User: What surface does this nanobody cover on its target, a DUF2283 domain-containing protein from Chthonomonadetes?

Target: MPSFELRYDEDNDVLEVTFASPDERLARSFALNDHIFLYADPSFNILAGMAFYNYSSLLLVSETELTELAGLSEAQRQACLNLLLDRPASLFFDLTDPDQLIARVIAPDLEPLVLSSYP

Starting nanobody: QVQLVESGGGLVQAGGSLRLSCAASGFTGGKKIVHWYRQAPGKEREWVAAISTKDGSTHYADSVKGRFTISRDNAKNTVYLQMNSLKPEDTAVYYCNVINLLRGGGIYNYWGQGTQVTVSA

Co-folded model of the target and the binder:
């Protein structure tokens, strides 16, 4: 099971996700579109984190386009899509049409029993 | 504890209407996004509609636009799905899904048990 830490900034509507064992010296910020960012190495082998701006709005819509992937070389675009198809990225969005660069932002389906920790 | 209870499903003839309810209890704050999903036998779960409890914004799948309306009653902590002009292809188990976005970083994703909707020709 991948380890990650979540931080949701309600005032700015930003979800930040940090994945276990990131070497931050290797990670770079890459935009998928105006709202969704990856922190990954330039070759898209290791995903160190993700950021979702306007996260509650992203959760409302059925689809979002990953517009910045169209500007990558074919090799880099395919490497990025492969990274996004697998865990841990797939916990946070579903590539519903990778050929058209379309995804749906989702909330991770974590254990319901975390609920019992509410006071 | 958080609980979600769907109700309002049943058998109805094509062209008819049903109203589904998703009653929520045990939530203690945060922004909530409420979805309805449906799943027909042998098919993948399909997103139907969403509402934000913050500003009341709504969104619909193309297959249900103009026929279904999602709404909320804040006093009862209940979200409704009004389904009009029902078709046999709307037959499915309908699930309420609540995503609670808590200040300080918590994201919690809750699912109800589902309510059966059957639309006969």
């Amino acid at each position: 099971m991948p380890s990650f830490e979540l931080r949701y900034d309600e005032d700015n509507d930003v979800l930040e996700v940090t994945f276990a064992s990131p070497d931050e010296r290797l990670a770079r910020s890459f935009a998928l579109n105006d709202h969704i960012f990856l922190y990954a190495d330039p070759s898209f082998n290791i995903l160190a984190g993700m950021a979702f701006y306007n996260y509650s709005s992203l959760l409302l819509v059925s689809e979002t386009e990953l517009t910045e992937l169209a500007g990558l070389s074919e090799a880099q675009r395919q490497a990025c899509l492969n990274l996004l198809l697998d865990r841990p990225a797939s916990l946070f969005f579903d590539l519903t049409d990778p050929d058209q660069l379309i995804a749906r932002v989702i909330a991770p389906d974590l254990e319901p029993l975390v609920l019992s920790s509410y006071p | 504890q958080v609980q979600l209870v769907e109700s309002g499903g049943g058998l109805v003839q094509a062209g008819g209407s049903l109203r589904l309810s998703c009653a929520a209890s045990g939530f203690t704050g945060g922004k909530k996004i409420v979805h309805w999903y449906r799943q027909a036998p042998g098919k993948e779960r399909e997103w139907v509609a969403a509402i934000s409890t913050k500003d009341g914004s709504t969104h619909y799948a193309d297959s249900v636009k103009g026929r279904f309306t999602i709404s909320r009653d804040n006093a009862k902590n209940t979200v409704y799905l009004q389904m009009n002009s029902l078709k046999p292809e709307d037959t499915a188990v309908y699930y309420c899904n609540v995503i609670n976005l808590l200040r300080g970083g918590g994201i919690y994703n809750y699912w109800g048990q589902g309510t059966q909707v059957t639309v006969s020709a």

Reply: It covers the target's helical patch of Y55, S56, L59 and L60, strand residues including L6 and Y8, an acidic loop around E10, and a loop around A107. Numbering is sequential along each chain. Every structure and effect here comes from computational prediction, not measurement.

User: How does the first step, S57E with L102R, look for binding?

Reply: Promising: predicted binding improves. In CDR2, E57 rests against target L60, which serine only grazed. In CDR3, R102 brushes target Y8, as leucine did, and also E10, whose charge may suit it. Binder K31 loses its hydrogen bond to target Y8. Either replacement could be responsible, and both enter the parent sequence, the best design so far.

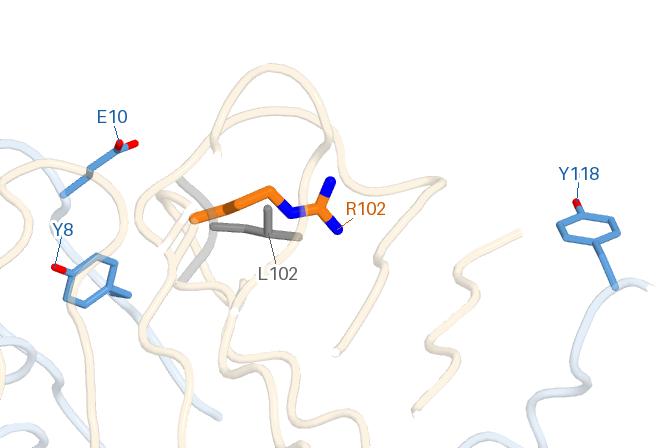
L102R near target Y8, E10 and Y118, with the old side chain gray, the new one orange and target residues blue. The close-ups each come from a single predicted structure, whose polar contacts are dashed; the text goes by what most predictions agree on, which may be fewer bonds.

User: True or false: the I51W, I99K variant binds less tightly than the parent sequence.

Reply: True; it is predicted to bind far less tightly, with no reliable pose. Binder I51 only grazed target L60, while I99 lay against target L59 and A107. A charge in that nonpolar spot may be costly, as may tryptophan's bulk.

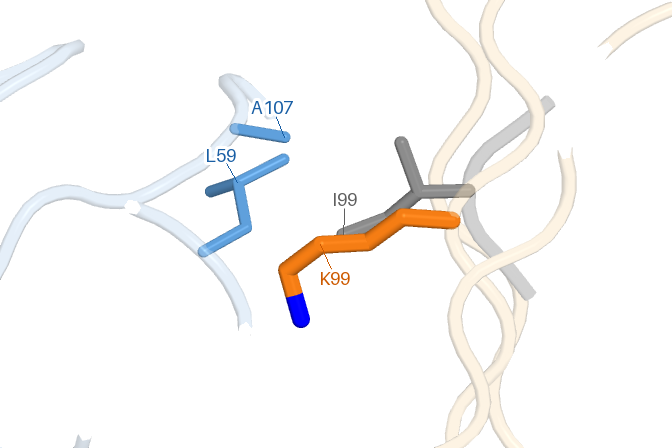
I99K beside target L59 and A107.

User: Is it correct to say that A50S outperforms the parent sequence?

Reply: No; predicted binding is on par. Serine sits more snugly against target L60 than alanine, without evident benefit, so alanine stays.

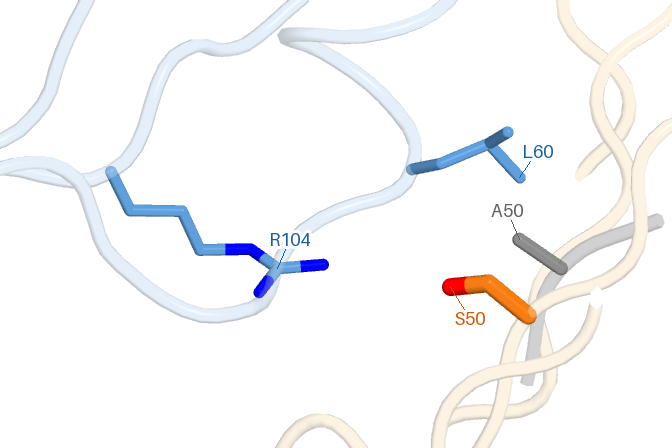
A50S with target L60 and R104.

User: How does K31L with I33Y look?

Reply: Very poor; modelled binding deteriorates sharply, and the pose is uncertain. In CDR1, K31 had a salt bridge to target D13 and a hydrogen bond to the E10 backbone, neither possible for a leucine side chain. Binder I33 fitted against target S56, L59 and L60, where tyrosine may be too large.

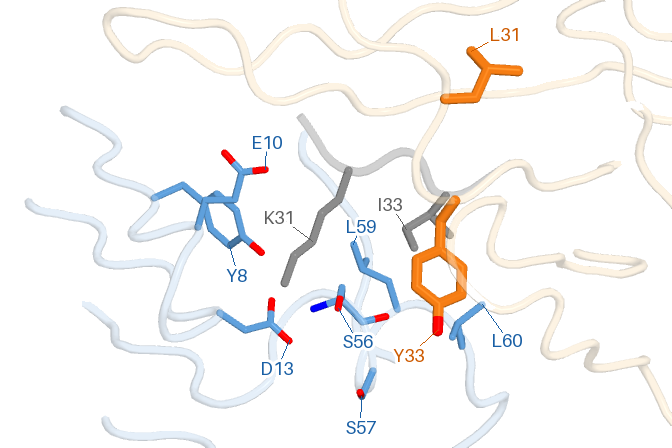
I33Y and K31L overlaid on the earlier pose, near target E10, D13, S56, L59 and L60.

User: True or false: combining I33F, I51V, I99M and R103L weakens binding.

Reply: True, and greatly, in the prediction. Binder I33 and I99 both met target L59, I51 grazed L60, and R103 formed salt bridges with target E10 and D11. Reshaping that nonpolar fit while removing a charge may be too disruptive, but no dependable pose emerges to confirm it.

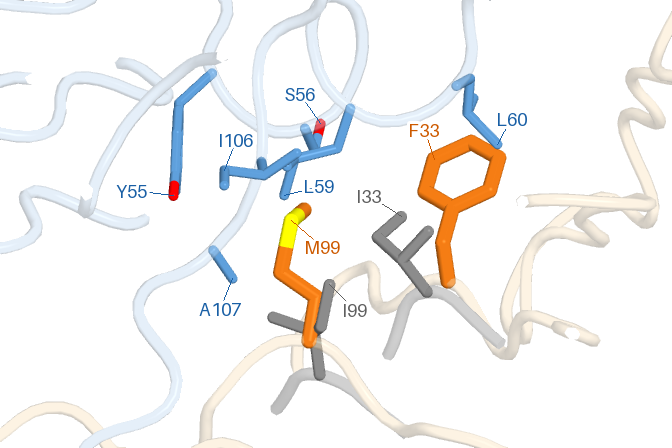
I99M and I33F overlaid on the earlier pose, near target S56, L59, L60 and A107.

User: Does R103N outperform the parent sequence?

Reply: Yes; it is predicted to bind better and is carried forward. Arginine's salt bridges to target E10 and D11 give way to contact with E10 and a hydrogen bond to its backbone. Binder Y37 also gains a hydrogen bond to target R104. A short amide may fit this loop better, despite the loop's negative charge.

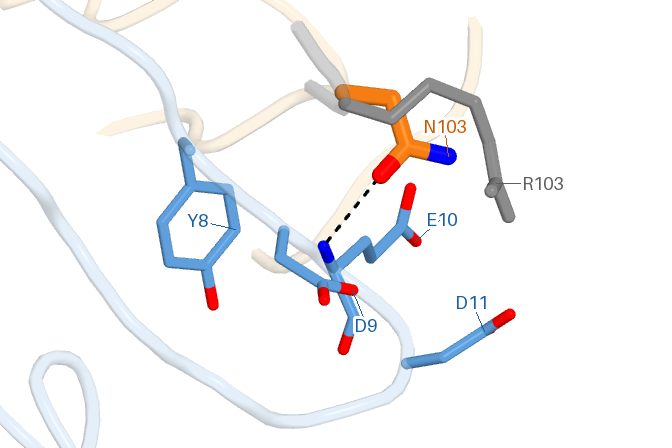
R103N beside target Y8, D9, E10 and D11.

User: How does N100V look?

Reply: Unremarkable, with computed binding about unchanged. Neither residue touches the target steadily. Binder N103 gains hydrogen bonding to target E10, while binder Y37 loses its bond to target R104. The parent sequence stands.

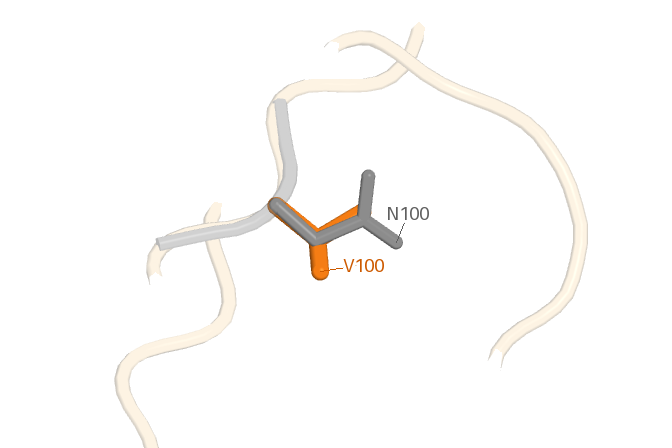
N100V, with no target residue close enough to draw.

User: True or false: A50L with N109L binds less tightly.

Reply: True; expected binding is far weaker, and the nanobody cannot be placed reliably. Binder N109 hydrogen-bonded to the backbone of target A107, which leucine's side chain cannot do. Binder A50 already touched target L60, so leucine may crowd it.

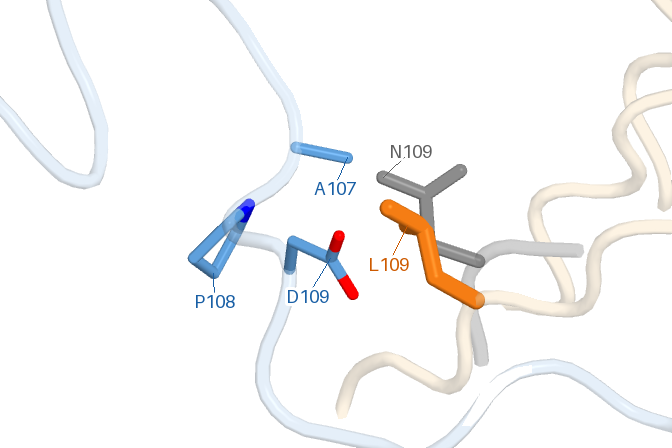
N109L near target A107, P108 and D109.

User: Is it correct that I33S, I51V, I99V and N103R together outperform the parent sequence?

Reply: No; they fall far short in predicted binding, leaving no trustworthy pose. The isoleucines met target S56, L59, L60 and A107 between them, so shrinking them may leave gaps. N103R also undoes the earlier favorable replacement beside target E10.

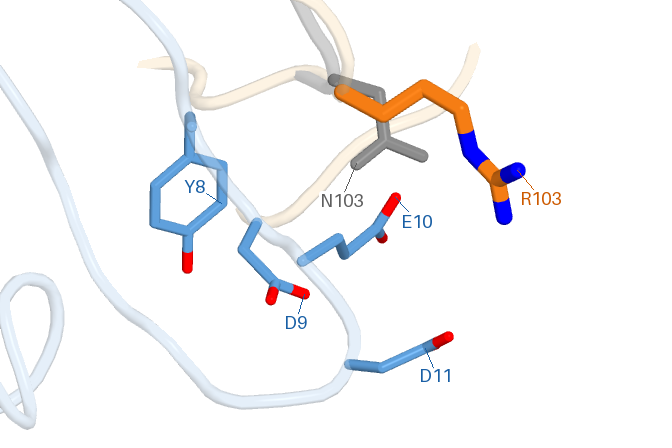
N103R with target Y8, D9, E10 and D11.

User: How does I33Q look?

Reply: Poor; predicted binding deteriorates. Isoleucine lay against target S56 and L60. Glutamine hydrogen-bonds to the S56 backbone and touches L59 and L60, but binder H35 loses its bond to the target L59 backbone, and binder A50 and E57 lose their packing against L60. The new bond apparently cannot repay that disturbance.

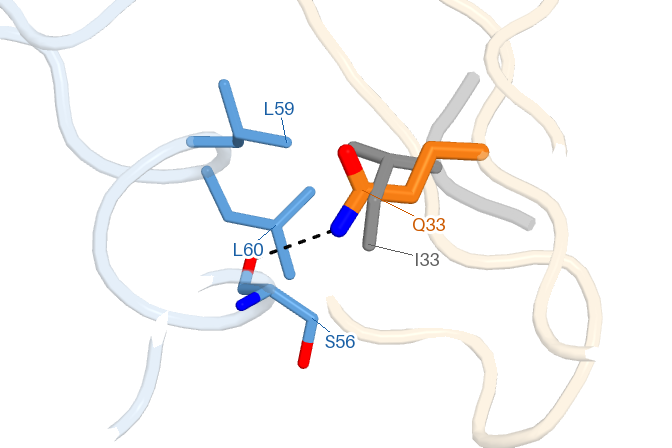
I33Q beside target S56, L59 and L60.

User: True or false: H59K with L101N binds less tightly.

Reply: True, by a wide predicted margin, and no convincing pose remains. Binder H59 rested on target L60 and V61, and binder L101 covered target Y8, Y55, S56 and L59. Charged or polar replacements probably suit these largely nonpolar surfaces badly, though their effects are not separated.

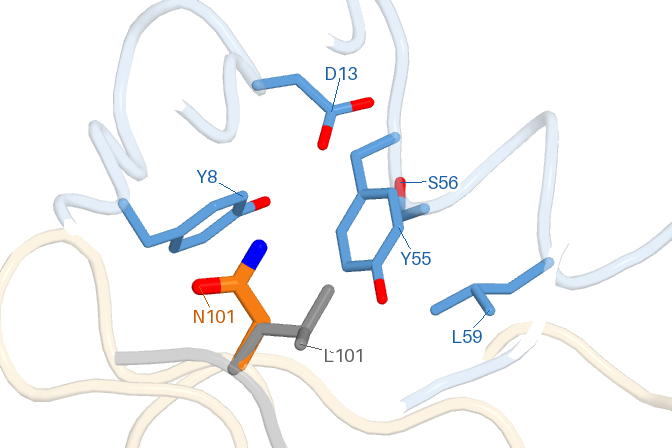
L101N overlaid on the earlier pose, near target Y8, Y55, S56 and L59.

User: Does I99L with L101V outperform the parent sequence?

Reply: No; modelled binding is far worse, with the pose unresolved. Binder I99 and L101 both adjoined target L59, with L101 also reaching the target's Y8 and Y55. Both replacements stay hydrophobic, suggesting that length and branching matter at one position or both.

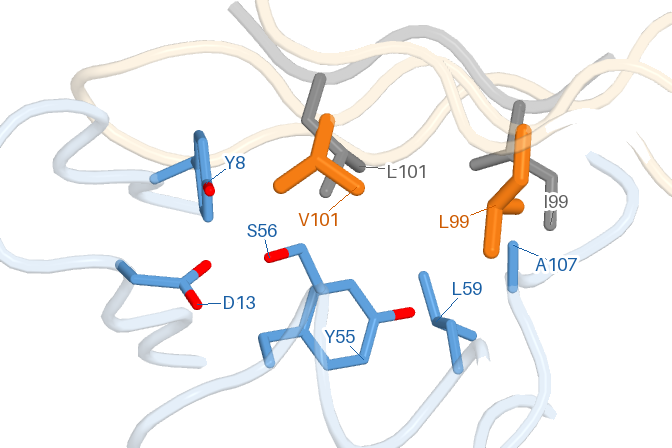
L101V and I99L overlaid on the earlier pose, near target Y8, Y55, L59 and A107.

User: How does a step combining S52D, N100V, G105A and G106E look?

Reply: Promising: predicted binding improves, and all four join the parent sequence. Binder A105 settles its methyl group against target L6, which glycine only skimmed, while D52 keeps serine's contact with target L60. Binder positions 100 and 106 still lack steady contacts, and K31 loses its bonds to target E10 and D13. The added packing may help, but this step does not isolate it.

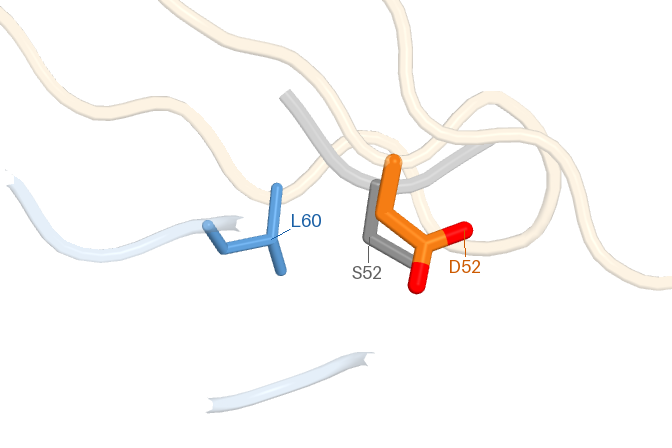
S52D beside target L60.

User: True or false: I107W binds less tightly than the parent sequence.

Reply: True, as computed. Isoleucine touched target L6, L15 and P108. Tryptophan keeps these, adds Y55, A107 and L110, and hydrogen-bonds to the P108 backbone, yet binder A105 loses its packing against L6. The large ring may displace its neighbors, so broader contact need not mean a better fit.

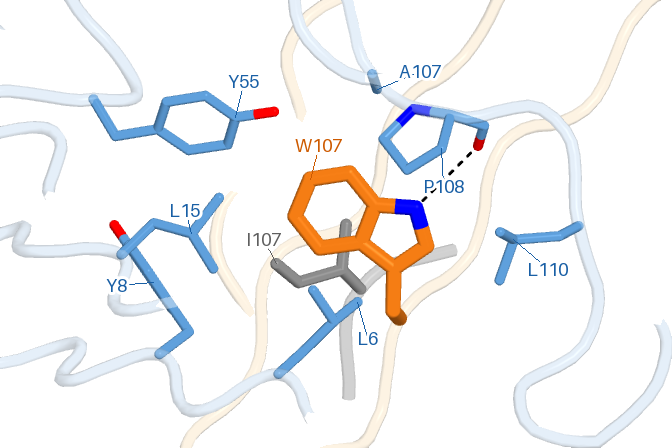
I107W among target L6, L15, Y55, A107, P108 and L110.

User: Is it correct that T53V with I107V outperforms the parent sequence?

Reply: Yes; predicted binding is stronger, and both are kept. Binder V107 retains target L6 and P108 but gives up L15, and binder A105 again loses its packing against L6. Binder position 53 has no steady contact before or after. These contacts do not explain the gain.

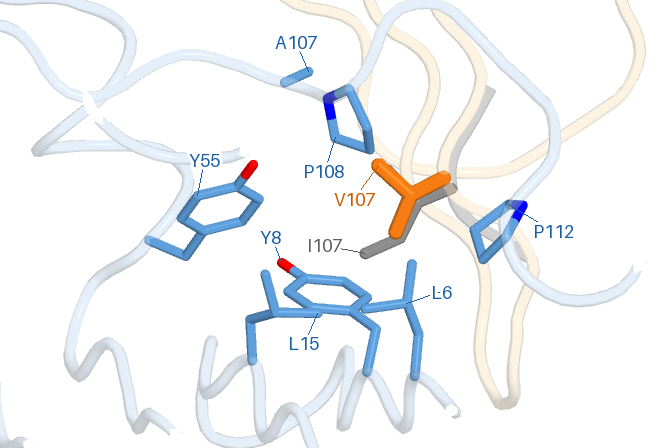
I107V among target L6, L15 and P108.

User: How does K31H with E57D look?

Reply: Poor; expected binding deteriorates. Lysine lay against target E10, whereas histidine only brushes E10 and S56. Aspartate scarcely reaches target L60, where glutamate rested. Shorter reach at either site may be the cause, even though binder N103 gains a hydrogen bond to target E10.

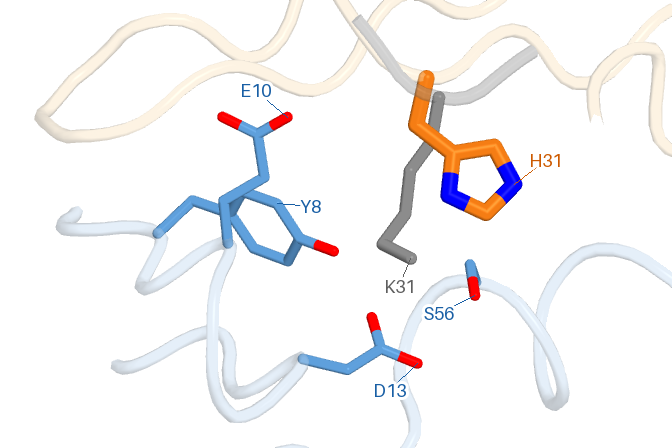
K31H near target Y8, E10, D13 and S56.

User: True or false: I51M with L101I binds less tightly.

Reply: True; it is predicted to bind far less tightly. Binder position 51 still grazes target L60, and 101 still meets target Y8, Y55 and S56. Binder K31 and H59 lose their packing against target E10 and V61 respectively, while binder A105 regains target L6. These modest shifts hardly explain so large a drop.

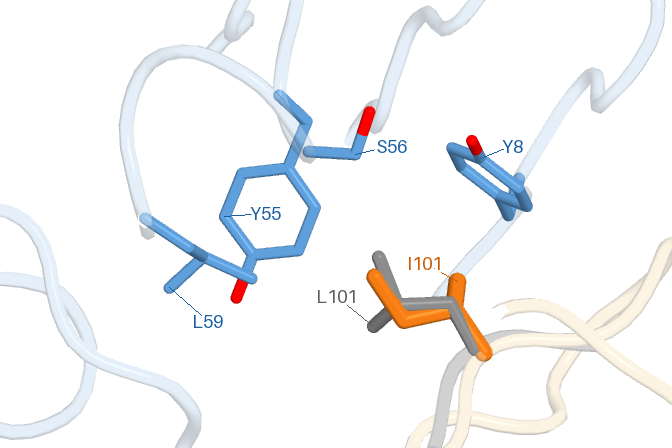
L101I beside target Y8, Y55, S56 and L59.

User: Which design is best overall?

Reply: The one carrying S52D, T53V, S57E, N100V, L102R, R103N, G105A, G106E and I107V. It is predicted to bind far better than the start, with moderate confidence in its interface.

Final nanobody: QVQLVESGGGLVQAGGSLRLSCAASGFTGGKKIVHWYRQAPGKEREWVAAIDVKDGETHYADSVKGRFTISRDNAKNTVYLQMNSLKPEDTAVYYCNVIVLRNGAEVYNYWGQGTQVTVSA

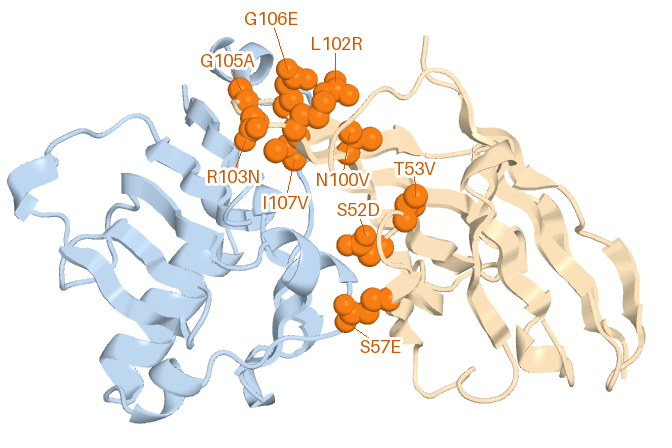
The final complex, with the target pale blue, the binder pale orange and side chains that differ from the start as orange spheres.

User: What does this target want from a binder?

Reply: The predictions favor keeping the aliphatic binder residues I33, I99 and L101 against the target's helical patch. Every variant altering them fares worse, although only position 33 is changed alone. Around target L60, they favor a small binder residue at 50, with D52, E57 and H59 alongside.

At the acidic loop, they favor binder K31 and asparagine over arginine at 103. Binder H35, G104 and N109 supply hydrogen bonds to the target backbone, and framework Y37 and W47 engage target R104. Binder position 107 appears to suit a compact hydrophobic side chain against target L6 and P108, rather than tryptophan. Above all, the predictions argue against adding charge or polarity to the aliphatic core, or changing its shape.